# Reading a nanobody interface, swap by swap

The target is a carrier domain-containing protein from Planctomycetia.

Target sequence: MRTTDELLEALGNVVRQTFPDRDFPDSVDLDTRAFGDLGLASIDLVVLAERLDAHFGRRLPFGVFLKGLRDRGAEDLSLGDLVAFLQQHAG

Starting nanobody, numbered sequentially along the chain: EVQLVESGGGLVQAGGFLRLSCELRGSTFSRNIMAWFRQAPGKEREFVAGMDWEGNTSEFVKGRFTISRDNAKSTVYLQMSSLKPEDTAIYFCARAEGDGNKLSWGFDFYWGRGTQVTVSS

Co-folded model of the target and the binder:
């Protein structure tokens, strides 16, 4: 089982590797927002999802995850949201 | 009724170029993410390029494949250049419904029938 810190580090690395031309903060935390802080667009989440599937070697249910956030009224997601999702489905 | 009408595939020599087209009928780009995926024999389908309703793009084959759109024709294009034999695949146009919320689409893509691209050496 991976810890929250291990998943956050992996997620940060995958984000930087996926978008190498972008200027991301040197460090991120669980409160870092994908759209508001990292400047990602909706299409970037499609790309990130495919890269995370490849990283963890399995298809992750991102559609259900994002729809769940949307149904609860969210307009952004945090890296903490992603880490919790990964703990549930990739570990 | 939403429909995707793909065209532009074919046989081309390495180093060549093609432009794929996908016309979206029954909806508008201002409400949809449009994307191209490809699937080579024996491989999983993979993302190639996409564009969201705000016009942001993401392109996996950087420097060689470019996505663009013509709003008047409700058509998205994939301009493919410097083609290599490993680009040989069925290319699928895909659409996901949006409503202005960046999380709205939920990854429920509607898929086109695909168009074959074959790159000979």
């Amino acid at each position: 089982m991976r810890t929250t810190d291990e998943l956050l580090e992996a997620l940060g690395n995958v984000v930087r590797q996926t978008f190498p031309d972008r200027d991301f903060p040197d460090s991120v935390d669980l409160d870092t927002r994908a759209f508001g802080d990292l400047g990602l667009a909706s299409i970037d989440l499609v790309v990130l999802a495919e890269r995370l599937d490849a990283h963890f070697g399995r298809r992750l249910p991102f559609g259900v995850f994002l729809k769940g956030l949307r149904d609860r009224g969210a307009e952004d997601l945090s890296l903490g949201d992603l880490v919790a999702f990964l703990q549930q489905h990739a570990g | 009724e939403v429909q995707l009408v793909e065209s532009g595939g074919g046989l081309v020599q390495a180093g060549g170029f093609l432009r794929l087209s996908c016309e979206l009928r029954g909806s508008t780009f201002s409400r949809n993410i449009m994307a191209w995926f490809r699937q080579a024999p024996g491989k999983e389908r993979e993302f190639v390029a996409g564009m969201d309703w705000e016009g942001n793009t993401s392109e996996f084959v950087k420097g060689r494949f470019t996505i663009s759109r013509d709003n008047a024709k409700s058509t998205v294009y994939l301009q493919m250049s410097s083609l290599k034999p490993e680009d040989t695949a069925i290319y699928f146009c895909a659409r996901a419904e949006g409503d202005g919320n960046k999380l709205s689409w939920g990854f429920d893509f509607y898929w086109g029938r695909g168009t074959q691209v074959t790159v000979s050496s």

All structures here are computer models, and the binding outcomes drawn from them are predictions rather than measurements.

## CDR3 and CDR2

Problem: What does K102R do in the binder's CDR3 loop?

Solution: Computed binding stays about level, so the starting design remains the reference. Like lysine, arginine lies against target F35 and makes a backbone hydrogen bond to target S42. The two long, positive side chains seem interchangeable here, although binder N101 loses a hydrogen bond to the backbone of target A74.

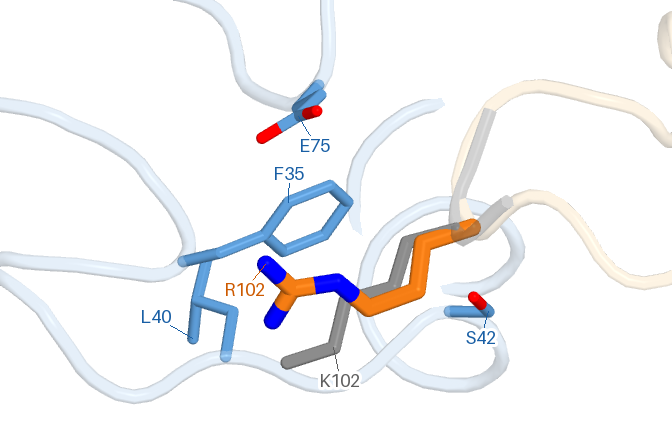
K102R beside target F35, S42 and E75, with the old side chain in gray, the new one in orange and target residues in blue. In every panel, a dashed line is a polar contact in that particular model; some don't hold up in repeat predictions, and the text doesn't count them.

Problem: How does S58V/F107Y, spanning CDR2 and CDR3, compare?

Solution: The calculation favors it, and it becomes the reference. Binder S58 touched only target I43, whereas valine reaches F19, I43, D44 and V47, a mostly hydrophobic patch that plausibly suits a nonpolar side chain. Binder D52 also gains a hydrogen bond to the target's I43 backbone. At binder position 107, phenylalanine met target V46, A49, F62, G63 and L66, but tyrosine keeps only G63. Valine looks the likelier contributor, though neither swap is tested alone.

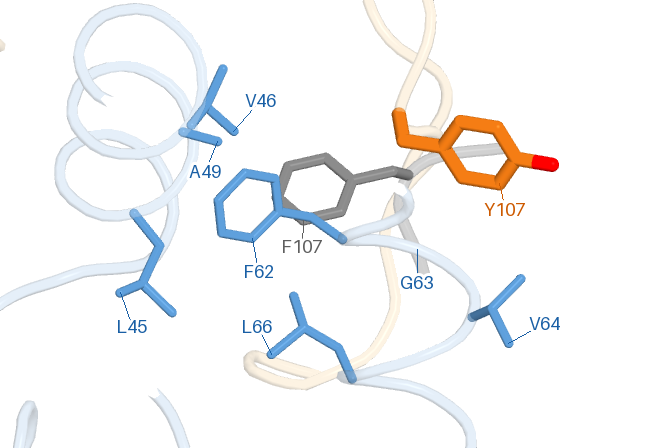
F107Y with target V46, A49, F62, G63 and L66.

## Around target S42 and I43

Problem: What happens with G50T/D52G in CDR2 together with F109R in CDR3?

Solution: Computed binding drops sharply, and the model cannot place the binder reliably. In the reference, binder G50 grazes target I43, D52 rests on target S42 and I43, and F109 lies against target V46 and E50. Glycine removes the side chain that could bond to the I43 backbone, but any of the three swaps might be responsible.

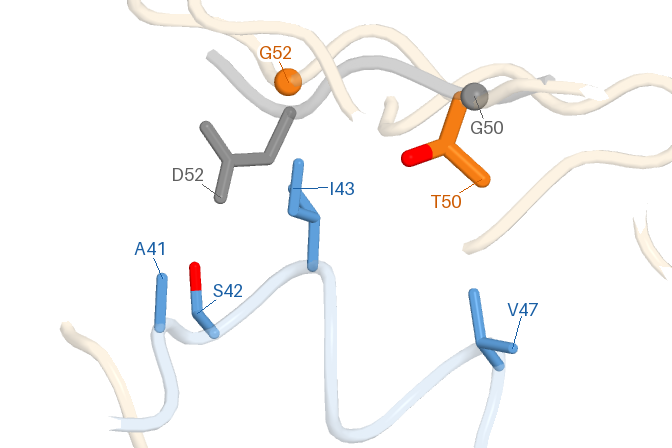
D52G and G50T near target A41, S42, I43 and V47.

Problem: And if the binder carries D52F/K102L/S104G?

Solution: This variant is far less likely to bind, by the model, and has no trustworthy pose. A phenyl ring cannot replace the hydrogen bond from binder D52, leucine alters the side chain against target F35, and glycine removes the hydroxyl of binder S104, which bonded to target R70. Their effects cannot be separated.

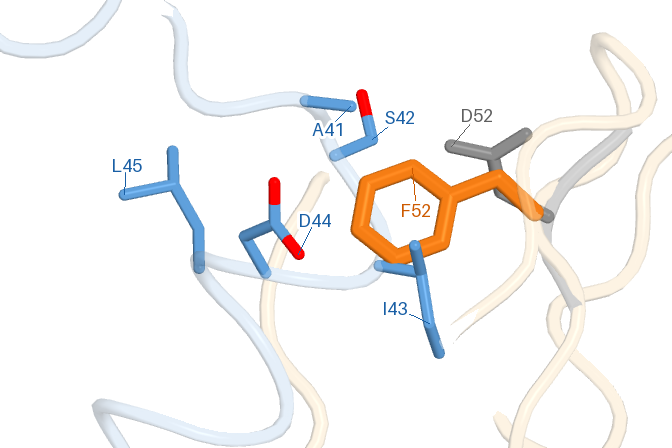
D52F by target S42, I43 and D44, with the variant laid onto the reference pose.

Problem: Where does G50I/D52E/F109L land?

Solution: It is strongly disfavored by the calculation, again without a dependable complex. Glutamate keeps the charge of binder D52 but is one carbon longer, which could spoil its bond to the target backbone. Isoleucine also adds bulk near target I43 and leucine replaces the ring on target V46, so that explanation is tentative.

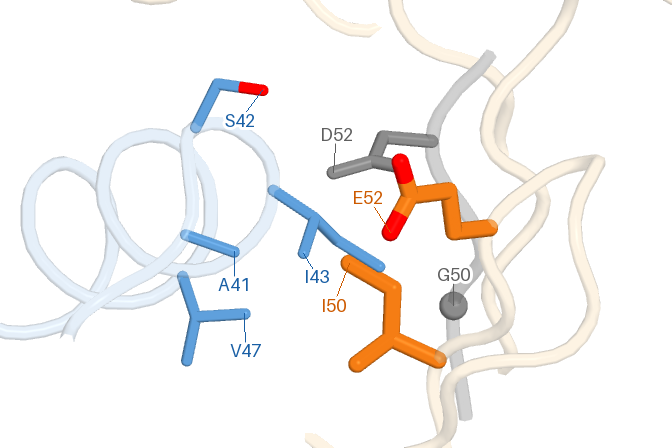
D52E and G50I near target S42, I43 and V47.

## CDR3 near target R70 and F35

Problem: What is the effect of S104P in CDR3?

Solution: Predicted binding hardly moves, and the reference stands. Binder S104 hydrogen-bonded to target R70, while proline only brushes S42, L45, V46, L66 and R70. The backbone of binder L103 now bonds to R70, and binder W105 shifts toward it, away from target V46 and L66. The loop appears to have more than one way to hold this arginine.

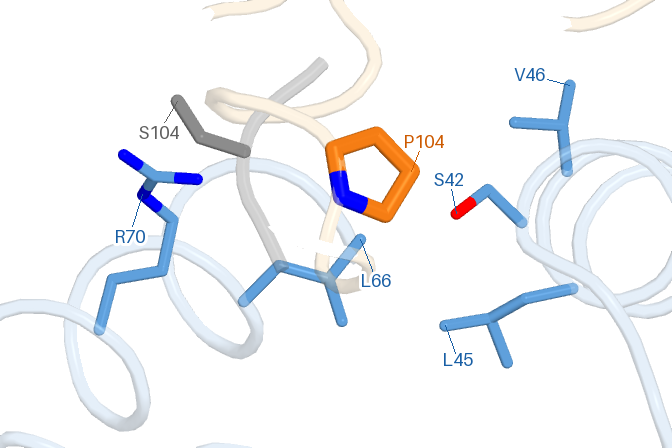
S104P among target S42, L45, V46, L66 and R70.

Problem: How does the binder respond to D99R/N101R/D108S, all in CDR3?

Solution: The calculation is roughly indifferent, so the swaps are not kept. Binder D99 and D108 formed salt bridges with target R70 and R59, and their replacements find no lasting partner. Binder position 101 leaves R70 and just skims target S42. The L103 backbone again takes over from S104 in bonding to R70. The salt bridges seem dispensable, perhaps because water competes well for exposed charges.

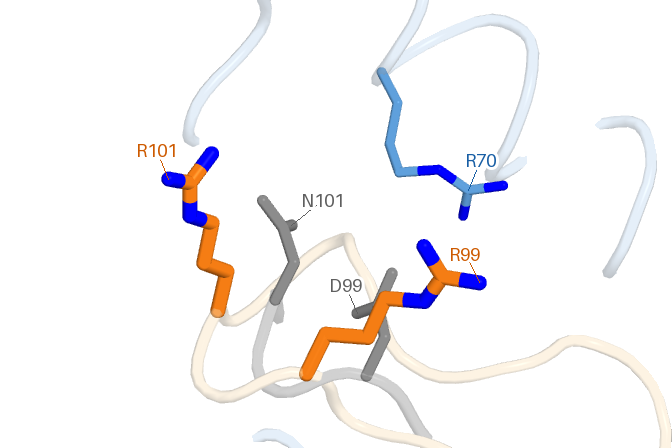
N101R and D99R with target R70.

Problem: What follows from L103K in the same loop?

Solution: Computed binding goes down. Binder L103 fitted against target F35, A74, E75 and D76, but lysine retains only F35, and hydrogen bonds from binder D52 and S104 disappear. Despite the two acidic neighbors, the site seems to prefer a branched hydrophobic shape to a positive charge.

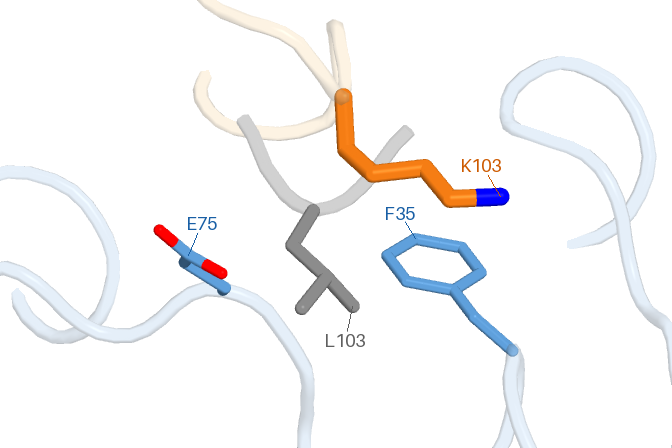
L103K with target F35 and E75, the old binder laid onto the new pose.

## Along the target's S42 to E50 helix

Problem: How does D52S/F109G fare?

Solution: It is expected to hurt badly. Binder position 52 lets go of target S42 and I43, and position 109 of target V46 and E50. Binder W53 also leaves S42, and D99 and S104 lose their bonds to target R70. Every variant replacing D52 so far has been strongly disfavored, which suggests it is an anchor, though it never changes alone.

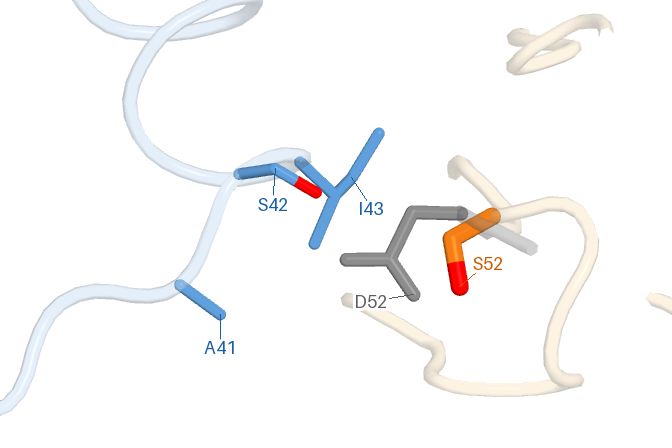
D52S beside target A41, S42 and I43.

Problem: What about K102F in CDR3?

Solution: The model makes this variant less likely to bind. Phenylalanine keeps target F35, adds E75 and D76, and bonds through its backbone to target S42. Meanwhile, binder N101 and S104 release target R70, and D108 releases target R59. Some of these links were expendable earlier, so the contacts explain little. A flexible, positive side chain may simply suit the acidic surroundings better.

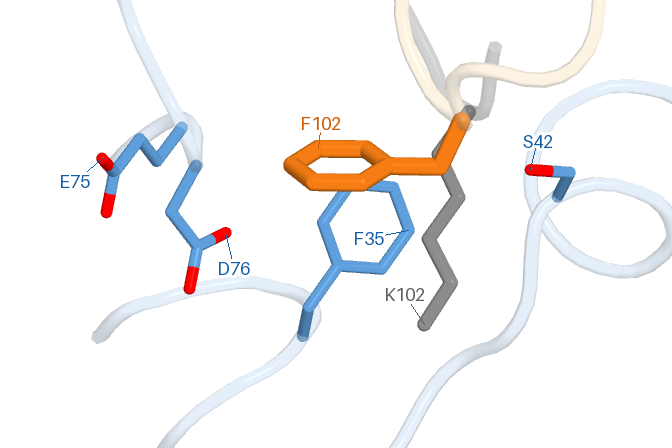
K102F with target F35, S42, E75 and D76.

Problem: What does G50N do by itself in CDR2?

Solution: Computed binding falls steeply, and no convincing pose emerges. Binder G50 only just touches target I43, yet this single swap is enough. Glycine probably leaves room that a side chain would block, which also fits the earlier variants carrying threonine and isoleucine. Those two therefore say less about D52 than they seemed to.

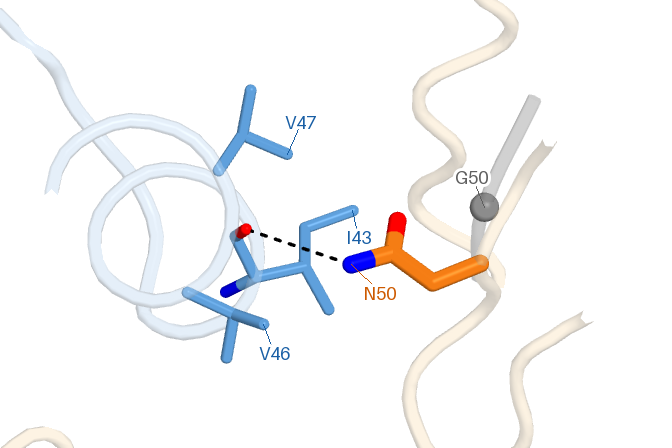
G50N facing target I43, V46 and V47.

Problem: What comes of A96Y, at the base of CDR3?

Solution: Computed binding goes up, and this variant becomes the reference. Binder A96 had no consistent contact, while tyrosine reaches target V46, presumably covering its hydrophobic side chain with the ring. The gain comes even though binder F109 leaves V46, D52 leaves target S42, and D108 loses its salt bridge to target R59.

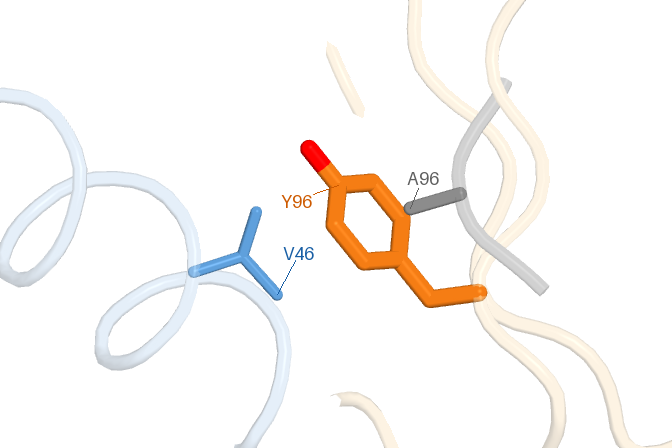
A96Y next to target V46.

Problem: How does W105F in CDR3 compare?

Solution: The prediction is essentially unchanged, and tryptophan stays. Both side chains sit against target L45, V46 and L66. A single aromatic ring appears sufficient for this hydrophobic patch.

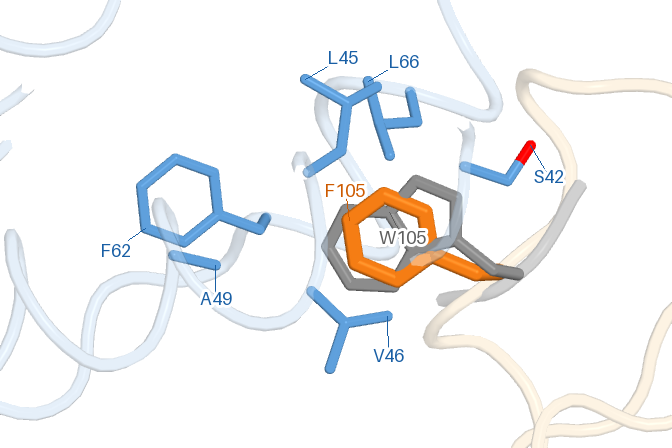
W105F against target L45, V46 and L66.

## The CDR3 loop and its flanks

Problem: What happens when T57F/Y96L/L103N changes CDR2 and CDR3 together?

Solution: The calculation disfavors the combination. Binder position 57 only grazes target I43 with either residue. Leucine at 96 hardly reaches target V46, and asparagine at 103 keeps only E75 of the four target residues that L103 touched. Binder D52 also loses its hydrogen bond. Thinner hydrophobic packing would fit the single swaps at 96 and 103, but the blame cannot be divided.

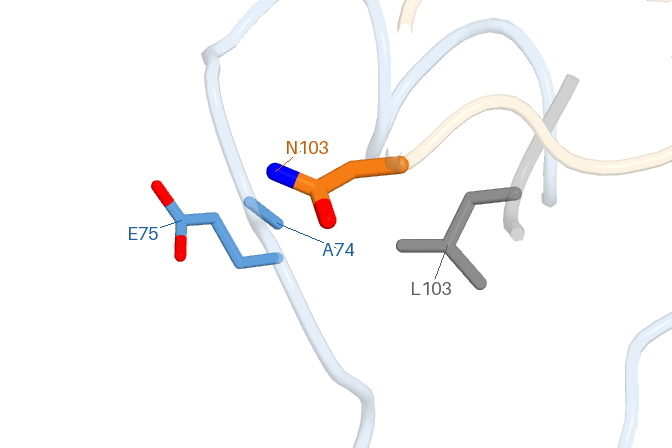
L103N with target A74 and E75, the old binder laid onto the new pose.

Problem: Does K102R behave differently on the current reference?

Solution: Computed binding is again about the same, and the reference is unchanged. Arginine rests on target F35 just as lysine does, so the two still look equivalent at this binder position.

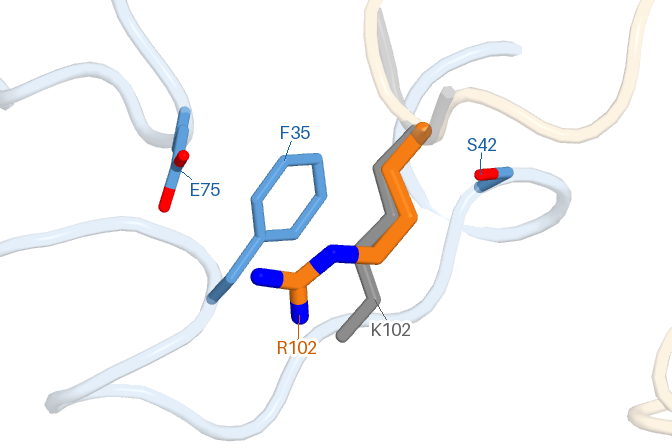
K102R near target F35, S42 and E75.

Problem: What does N101R/K102R/F109P do to CDR3?

Solution: It is expected to help, and it becomes the reference. Binder position 101 gives up target R70, R102 keeps target F35 and adds a backbone hydrogen bond to S42, and position 109 has no persistent contact before or after. Binder L103 gains target L69 and a backbone bond to R70. Proline might steady the loop, but no variant isolates it, and K102R alone made little difference.

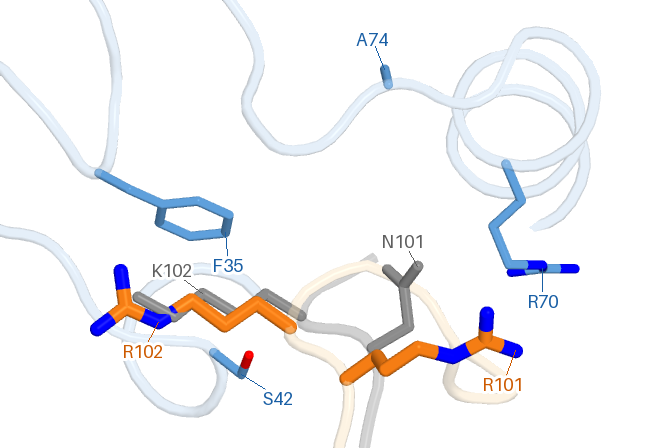
K102R and N101R with target F35, S42, R70 and A74.

## The whole interface

The best design carries S58V/A96Y/N101R/K102R/F107Y/F109P. By the model, it is far more likely to bind than the start, and its interface is confidently predicted.

Its sequence: EVQLVESGGGLVQAGGFLRLSCELRGSTFSRNIMAWFRQAPGKEREFVAGMDWEGNTVEFVKGRFTISRDNAKSTVYLQMSSLKPEDTAIYFCARYEGDGRRLSWGYDPYWGRGTQVTVSS

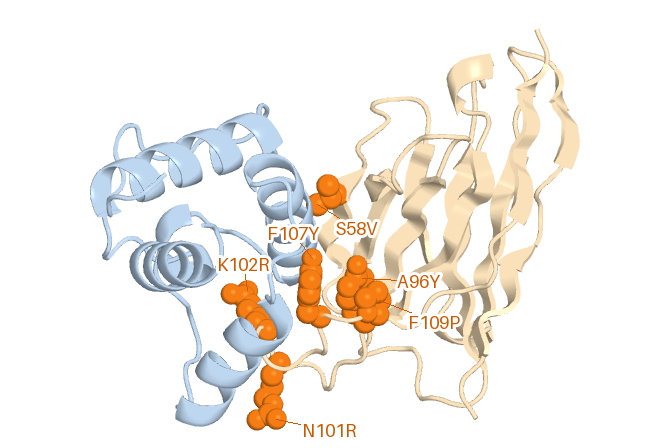
The final complex, with the target in pale blue, the binder in pale orange and side chains that differ from the start as orange spheres.

The predictions favor hydrophobic cover for the target's I43, V46 and V47. Binder V58 lies on I43 and V47, framework residues F47 and F60 add to the cover on V47, and Y96 reaches V46. An aromatic at binder position 105, tryptophan or phenylalanine, suits target L45, V46 and L66.

Around target F35, the calculation prefers leucine at binder position 103 and lysine or arginine at 102. It also favors designs that keep binder G50 and D52, the latter bonding to the target's I43 backbone, although only the glycine is tested alone. Binder Y107 ends up against target A49 and F62, with hydrogen bonds to E50 and R59, but its own contribution is unknown.

The predictions argue against adding a side chain at binder position 50, replacing D52, putting a charged or polar residue at 103, or placing phenylalanine at 102. The CDR3 salt bridges appear negotiable, and extra contacts at one residue do not guarantee better computed binding.